Nanobody swaps against a ketosteroid isomerase-like protein

This site on a ketosteroid isomerase-like protein from Actinomycetes asks a binder to cover a chemically mixed surface. Glycines leave the backbone of a helix exposed, prolines and valines line the nearby loops, and charged side chains lie among aromatic ones. A binder has to bury the nonpolar parts without cutting polar groups off from water or another partner.

Target sequence: MSTTTTSTALDVVSAYHAAWTSGDLDSAIALVADDVVVHAPGEDVIGKEAYREYLGGFLQIMTGHTPLAAFGDDQQAVLFYFPHTPVTQSAPASERFVVSDGKIKESHLVFDRLSYAPPEEAH

Starting nanobody sequence: EVQLVESGGGLVQPGRSLTLSCAASGFTIDDHFAGWYRQAPGKQRELVAAIYYTVTYYADSVKGRFTISRDNAKNSIYLQMNSLRPEDTALYYCAAFDLDNPFKKYWGQGTQVTVSS

This is the structural model for those sequences.
């Protein structure tokens, strides 16, 4: 157990990330605010139910992940990891979260969409 | 309208083979991540095999026994299932995902495969 400044936001986000990457979408969504706003590539995802659908979609093609870094303070956390899919295991993803009252209220999702374009020439 | 229709499921004895087919309409399957998923009662849906352009994928549990293929002229994907085992018993779904818009996902209704003596 850490006796230093362990982030409350990081604790919530870590539990959320562990839940959904293991396929426990119900537990993950329980840590998300009803009025969550997720800024994803393309368009915003508004509300807990829309976010559940979004996250569930990506989970369908995910075969694992490699965590790289996690940082946070009282209100925010950032995760950096590599999702594994049949297309690639080297496309990075990063998510910045805002946590309020023990729930994820806002996030920004960054990932490299070009890594999911037609496969490299050598395949 | 977008549609995926599976066929080819059935009841077979262990060690036998089946071929599943999935016909797509309303979109061109060759530019989608397309795959076969299965769900046994009380278990999570799992990705069994996928094809995306020239990349193919197989779950460890089916490698060497199952083969996915795509026929672009028929706008279809197939799953050749050899050496079937009782643990392969499941409802098999065809699915396609537009990776340029990962929110778009299309699912078929499923075809039952039952492997038993």
């Amino acid at each position: 157990m850490s006796t230093t400044t362990t982030s409350t936001a990081l604790d919530v986000v870590s539990a959320y990330h562990a839940a959904w990457t293991s396929g426990d979408l119900d537990s993950a969504i329980a840590l998300v605010a009803d009025d969550v706003v997720v800024h994803a590539p393309g368009e915003d995802v508004i509300g807990k139910e829309a976010y559940r659908e979004y996250l569930g979609g990506f989970l369908q093609i995910m075969t694992g992940h490699t965590p790289l870094a996690a940082f946070g303070d009282d209100q925010q956390a950032v995760l950096f990891y590599f999702p594994h899919t049949p297309v690639t295991q080297s496309a990075p993803a990063s998510e910045r979260f805002v946590v309020s009252d023990g729930k994820i209220k806002e996030s920004h999702l960054v990932f490299d969409r070009l890594s999911y374009a037609p496969p490299e020439e050598a395949h | 309208e977008v549609q995926l229709v599976e066929s080819g499921g059935g009841l077979v004895q262990p060690g036998r083979s089946l071929t599943l087919s999935c016909a797509a309409s309303g979109f061109t399957i060759d530019d989608h991540f397309a795959g076969w998923y299965r769900q046994a009662p009380g278990k999570q849906r799992e990705l069994v095999a996928a094809i995306y352009y020239t990349v193919t994928y197989y779950a460890d549990s089916v490698k060497g026994r199952f083969t996915i293929s795509r026929d672009n002229a028929k706008n279809s994907i197939y799953l050749q299932m050899n050496s079937l085992r009782p643990e392969d018993t499941a409802l098999y779904y065809c699915a396609a995902f537009d990776l340029d818009n990962p929110f778009k996902k299309y699912w078929g209704q499923g075809t039952q495969v039952t492997v038993s003596s």

Numbering is sequential along each chain and follows no antibody scheme. All structures and outcomes here are computed rather than measured, so real binding may differ. Each trial is compared with the parent, meaning the best design so far, and every swap is in the binder.

Trial 1, F97K in CDR3, is computed to be unfavorable. The parent's phenylalanine rests against target Q60 and I61, whereas the lysine variant cannot be placed reliably, so its contacts are unknown. Putting a charge beside the nonpolar I61 is a plausible cost, and F97 stays.

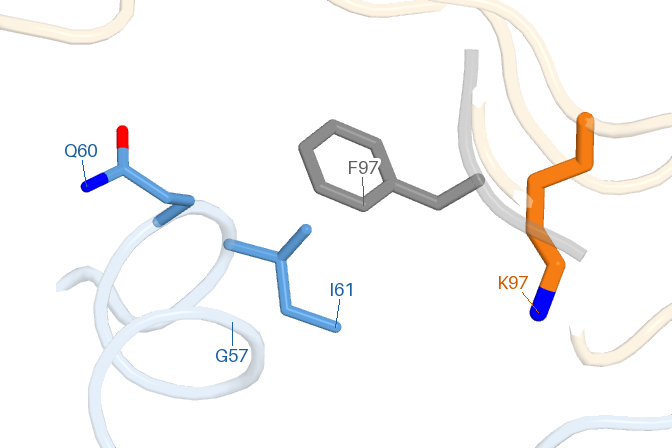
F97K, with the variant laid onto the parent's pose, shows the old side chain in gray, the new one in orange and target G57, Q60 and I61 in blue. Each close-up shows one of several predicted models, with close polar atoms joined by dashes; the text follows the consensus of the predictions, so the two can differ.

Trial 2, P102Q in CDR3, is predicted to bind much more tightly. Proline has no steady contact, while glutamine hydrogen bonds to the backbone of target E43 and lies against Y54. The neighboring binder F103 also gains target G57, F58 and I61, which suggests that the swap both adds a polar anchor and lets the loop settle. This variant becomes the parent.

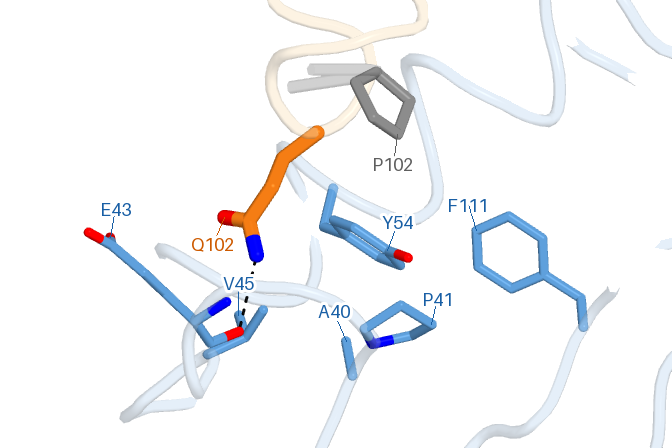
P102Q is shown with target E43, V45, Y54 and F111.

In trial 3, D100M in CDR3, computed binding goes up. Aspartate only grazes target R113, but methionine lies against both R113 and A117. A flexible, uncharged chain seems to suit this patch better than a short acid, despite the arginine's positive charge. M100 is carried forward.

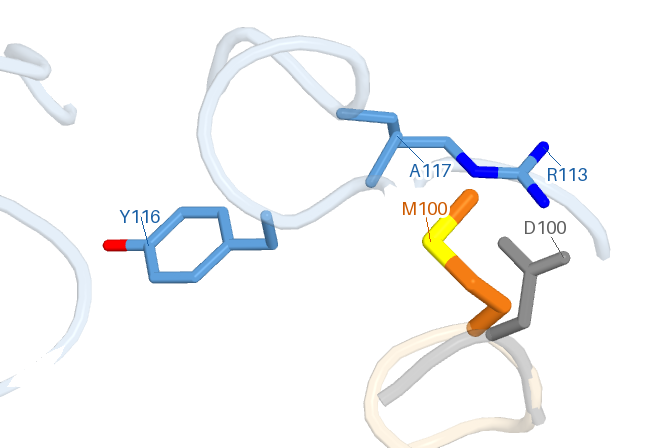
D100M is shown with target R113, Y116 and A117.

With M100Y in trial 4, predicted affinity is lower. Tyrosine still touches target R113 and A117, and its backbone adds a hydrogen bond to R113, so the contacts do not explain the loss. The parent keeps methionine.

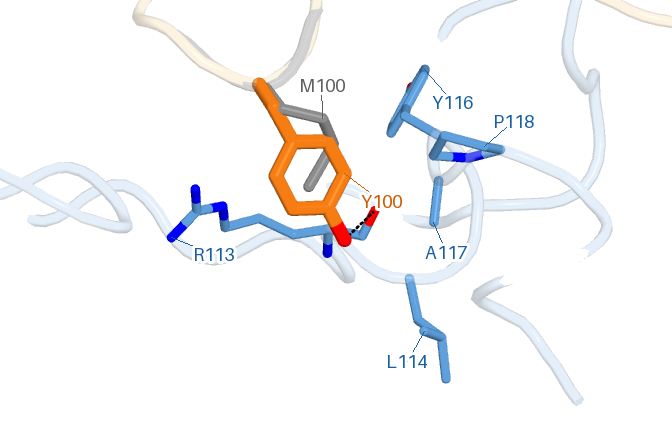
M100Y is shown with target R113, L114, A117 and P118.

Trial 5, Y57R in CDR2, is predicted to bind far more weakly. Tyrosine covers target T63 and P86, and arginine trades this for a hydrogen bond to the backbone of target Q60. Binder V55 and L99 gain contacts, but F33 loses target V87 and K105 loses its bond to the backbone of target E53. The new bond apparently cannot replace a ring lying against proline, and Y57 stays.

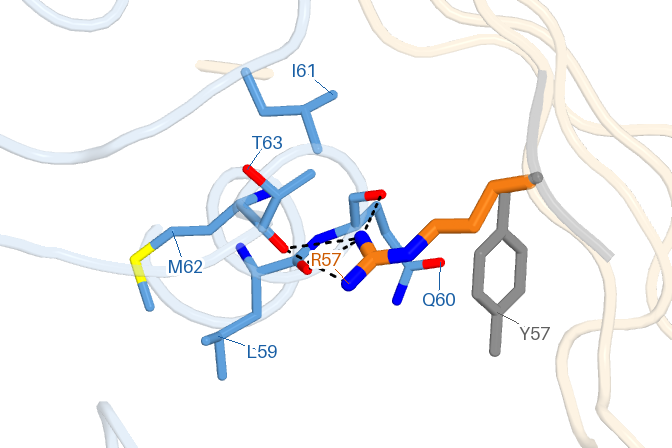
Y57R is shown near target Q60, I61 and T63, with the old binder laid onto the new pose.

Trial 6 combines CDR2 and CDR3 swaps as Y53L/M100V, and computed binding goes down sharply. Leucine touches target P118 and P119 as tyrosine does. Valine keeps target A117 and bonds to R113 through its backbone, but no longer packs against it. Binder Y52 also loses target A117, and K105 its bond to the target E53 backbone. The loss cannot be assigned to either swap alone, and neither is kept.

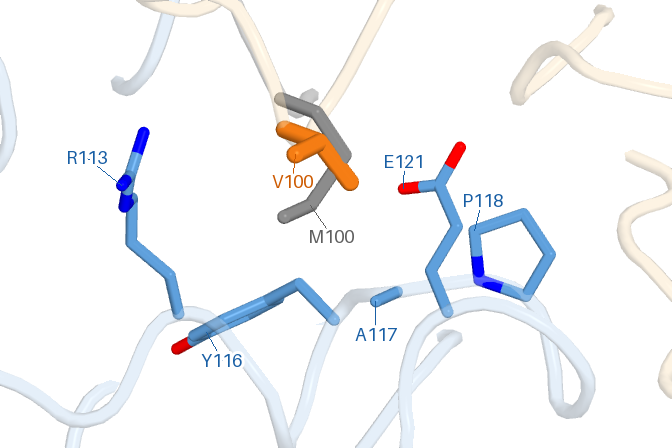
The M100V swap of Y53L/M100V is shown with target R113, A117 and P118.

For Y57L in trial 7, predicted binding is much weaker. Leucine reaches target P86 but not T63, while binder Y53 loses target P119 and K105 again loses its backbone partner. Taken with the arginine result, this suggests that position 57 needs the reach and flat face of a ring, beyond simply being nonpolar. Tyrosine remains.

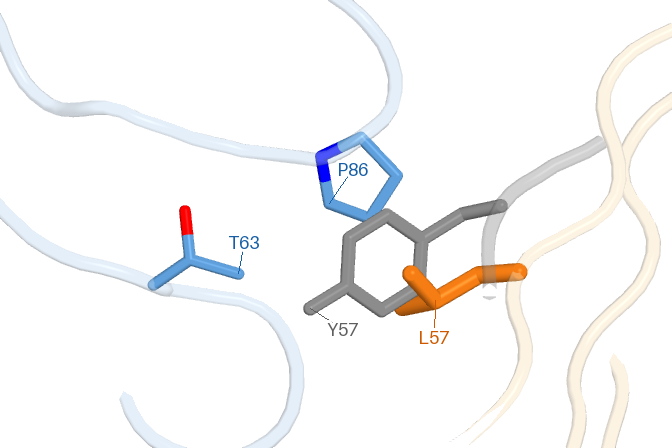
Y57L is shown with target T63 and P86.

Trial 8, V55I/K105E in CDR2 and CDR3, is computed to be favorable. Valine only brushes target P86, whereas isoleucine meets V87 and P119. Lysine's salt bridge and hydrogen bond to target E53 give way to a bond from glutamate to the backbone of target G57. Binder Y52 gains target P118, and F103 exchanges target Y54 for Y116. This trial cannot separate the swaps, and both enter the parent.

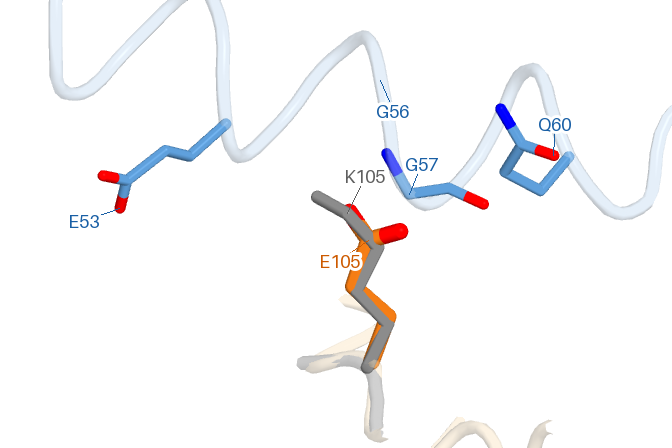
The K105E swap of V55I/K105E is shown with target E53, G56, G57 and Q60.

In trial 9, M100L leaves predicted affinity about the same. Leucine holds target A117 but loses both packing and the backbone bond with R113, while binder Y53 picks up target A122. The R113 contacts seem dispensable or are offset. M100 stays.

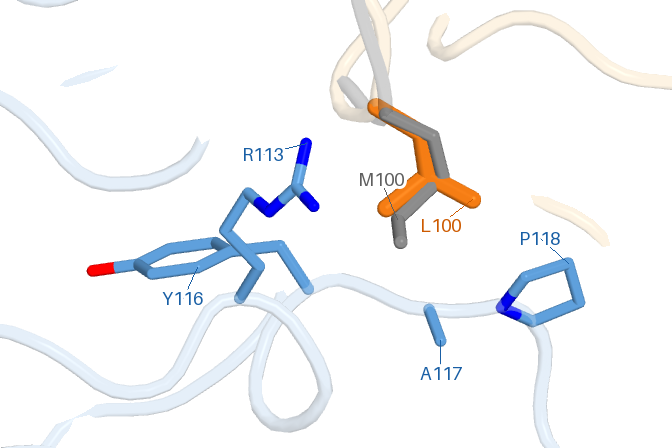
M100L is shown with target R113, Y116, A117 and P118.

With M100W in trial 10, computed binding is essentially unchanged. Tryptophan keeps methionine's contacts and spreads onto target L114, P118 and E121, and binder F103 regains target Y54. However, binder Y52 loses target A117 and P118, so the large ring may just take over surface that was already covered. The swap is not kept.

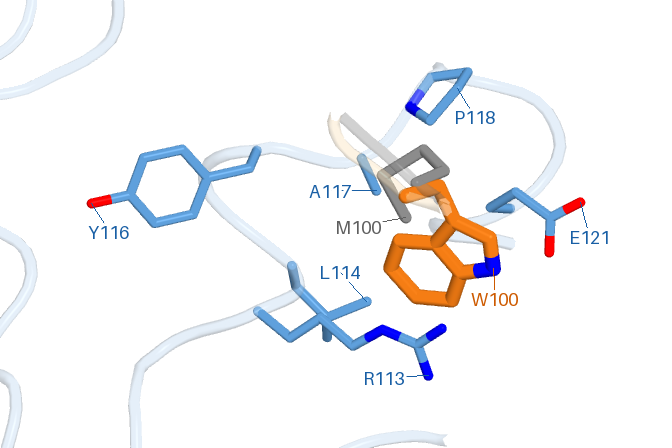
M100W is shown with target R113, L114, A117, P118 and E121.

Trial 11, I55N, is predicted to bind more weakly. Isoleucine sits against target V87 and P119, while asparagine hardly reaches V87, and binder Y52 loses target P118. An amide probably gives up water here without finding a polar partner. The parent retains I55.

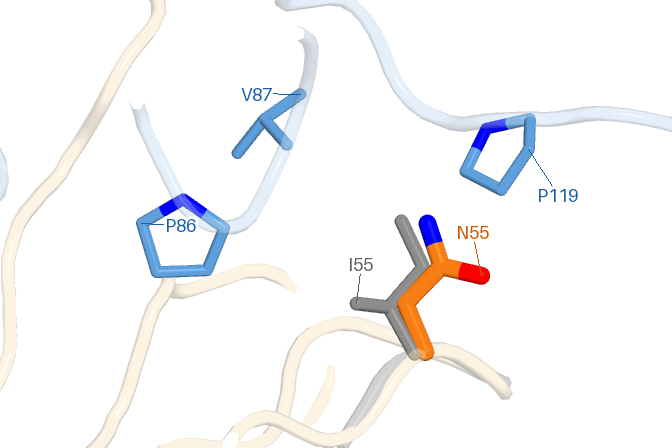
I55N is shown with target P86, V87 and P119.

For Q102I in trial 12, predicted affinity is far lower. Isoleucine touches target E43 and Y54, but its side chain cannot hydrogen bond to the E43 backbone, and binder F103 loses target Y116. Since proline lacks this bond too, the amide itself looks important, beyond any freeing of the loop. Q102 stays.

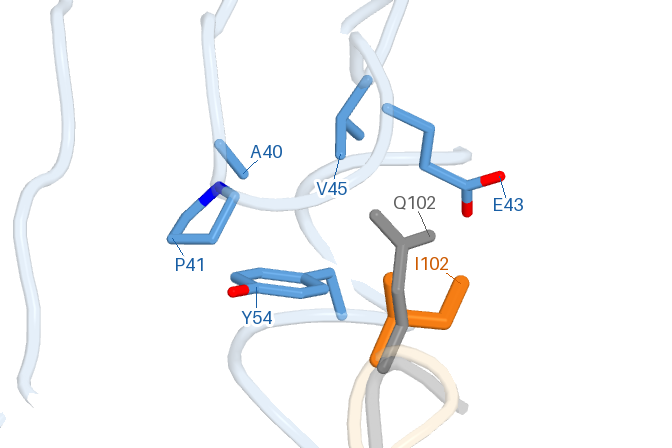
Q102I is shown with target P41, E43, V45 and Y54.

Trial 13, Y52L in CDR2, is computed to be unfavorable. Tyrosine contacts target V87, A117 and P118 and hydrogen bonds to the backbone of Y116. Leucine keeps only V87, presumably because it is shorter and has no hydroxyl. The parent is unchanged.

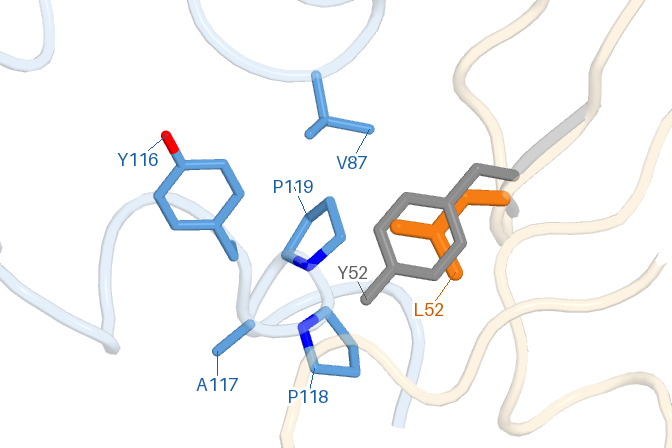
Y52L is shown with target V87, Y116, A117 and P118.

With Y52Q in trial 14, predicted binding is weaker. Glutamine preserves the contact with target V87 and the bond to Y116, but misses A117 and P118, and binder I55 loses target V87. The hydrogen bond appears insufficient without the ring's packing, and Y52 is retained.

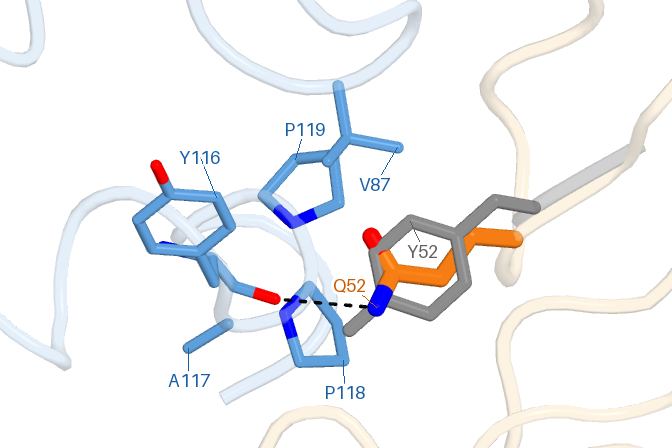
Y52Q is shown with target V87, Y116, A117 and P118.

In trial 15, E105D, computed binding holds about level. The shorter aspartate loses the bond to target G57 and has no lasting contact. Binder F103 also loses G57, while Q102 gains a bond to the backbone of target P41. Glutamate's hydrogen bond therefore seems minor or replaceable. E105 stays.

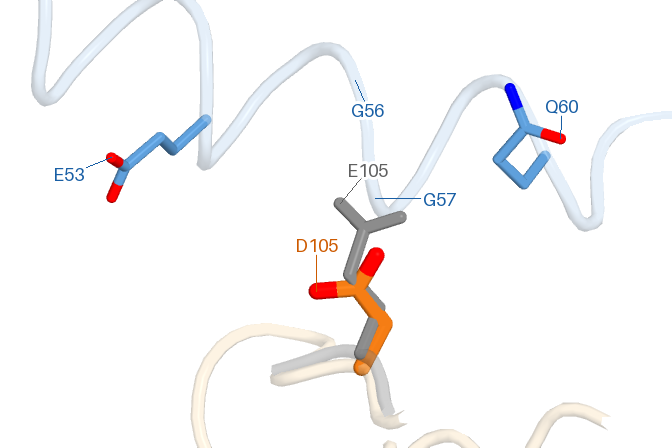
E105D is shown with target E53, G56, G57 and Q60.

Trial 16, F97I, is predicted to bind more tightly. Both side chains rest on target Q60 and I61, and the differences lie elsewhere. Binder L99 gains target I61, F103 trades target Y116 for Y54, and M100 stops packing against target R113. A smaller residue that is still nonpolar may let CDR3 fit the helix more closely. This variant becomes the parent.

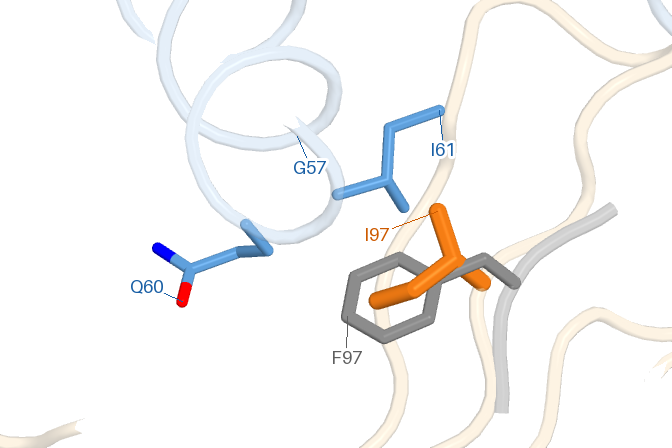
F97I is shown with target G57, Q60 and I61.

For I55V in trial 17, predicted affinity is about the same. Isoleucine's contact with target V87 gives way to a glancing one with P86, and the parent keeps I55. Because restoring valine changes so little, K105E probably accounts for the gain in trial 8, although the parent has since acquired I97.

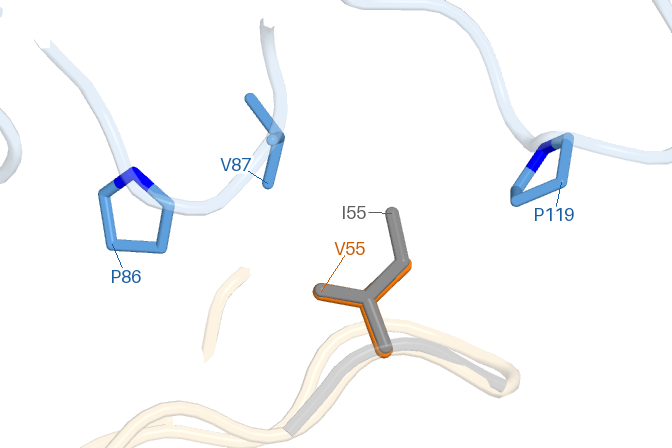
I55V is shown with target P86, V87 and P119.

The best design overall is that of trial 16. It carries V55I/F97I/D100M/P102Q/K105E, has a confidently modelled interface and is predicted to bind far more tightly than the start.

Its sequence: EVQLVESGGGLVQPGRSLTLSCAASGFTIDDHFAGWYRQAPGKQRELVAAIYYTITYYADSVKGRFTISRDNAKNSIYLQMNSLRPEDTALYYCAAIDLMNQFKEYWGQGTQVTVSS

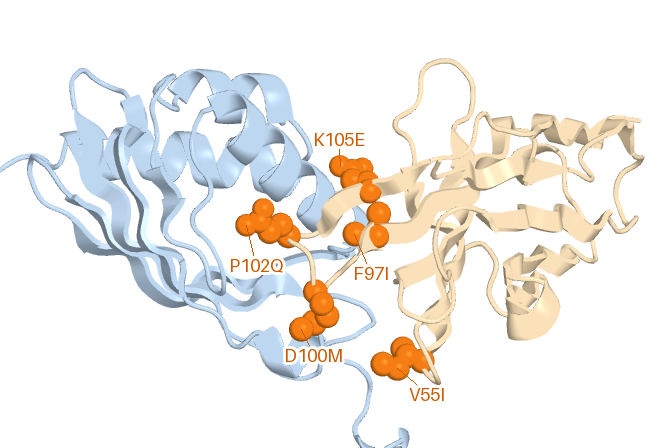
The whole complex shows the target in pale blue and the binder in pale orange, with side chains that differ from the start as orange spheres.

Against this target, the predictions favor nonpolar packing secured by hydrogen bonds to the target's backbone. In CDR3, they favor glutamine at 102 for its bond to target E43, and isoleucine over phenylalanine or lysine at 97. Alongside these, binder L99 and F103 cover the patch around target I61, while F33 touches target I61, P86 and V87, and framework Y37 and W107 meet target Q60, though none of these positions is varied. In CDR2, the predictions favor tyrosine at 57, against target T63 and P86, and at 52, reaching from target V87 to Y116 and A117.

Other binder positions allow more freedom. Methionine, leucine and tryptophan are computed to be comparable at 100, as are valine and isoleucine at 55 and either acid at 105, where lysine is probably less suitable. The predictions argue against aspartate or tyrosine at 100, asparagine at 55 and leucine or glutamine at 52, and most strongly against giving up the ring at 57 or the amide at 102, or making the paired swap Y53L/M100V.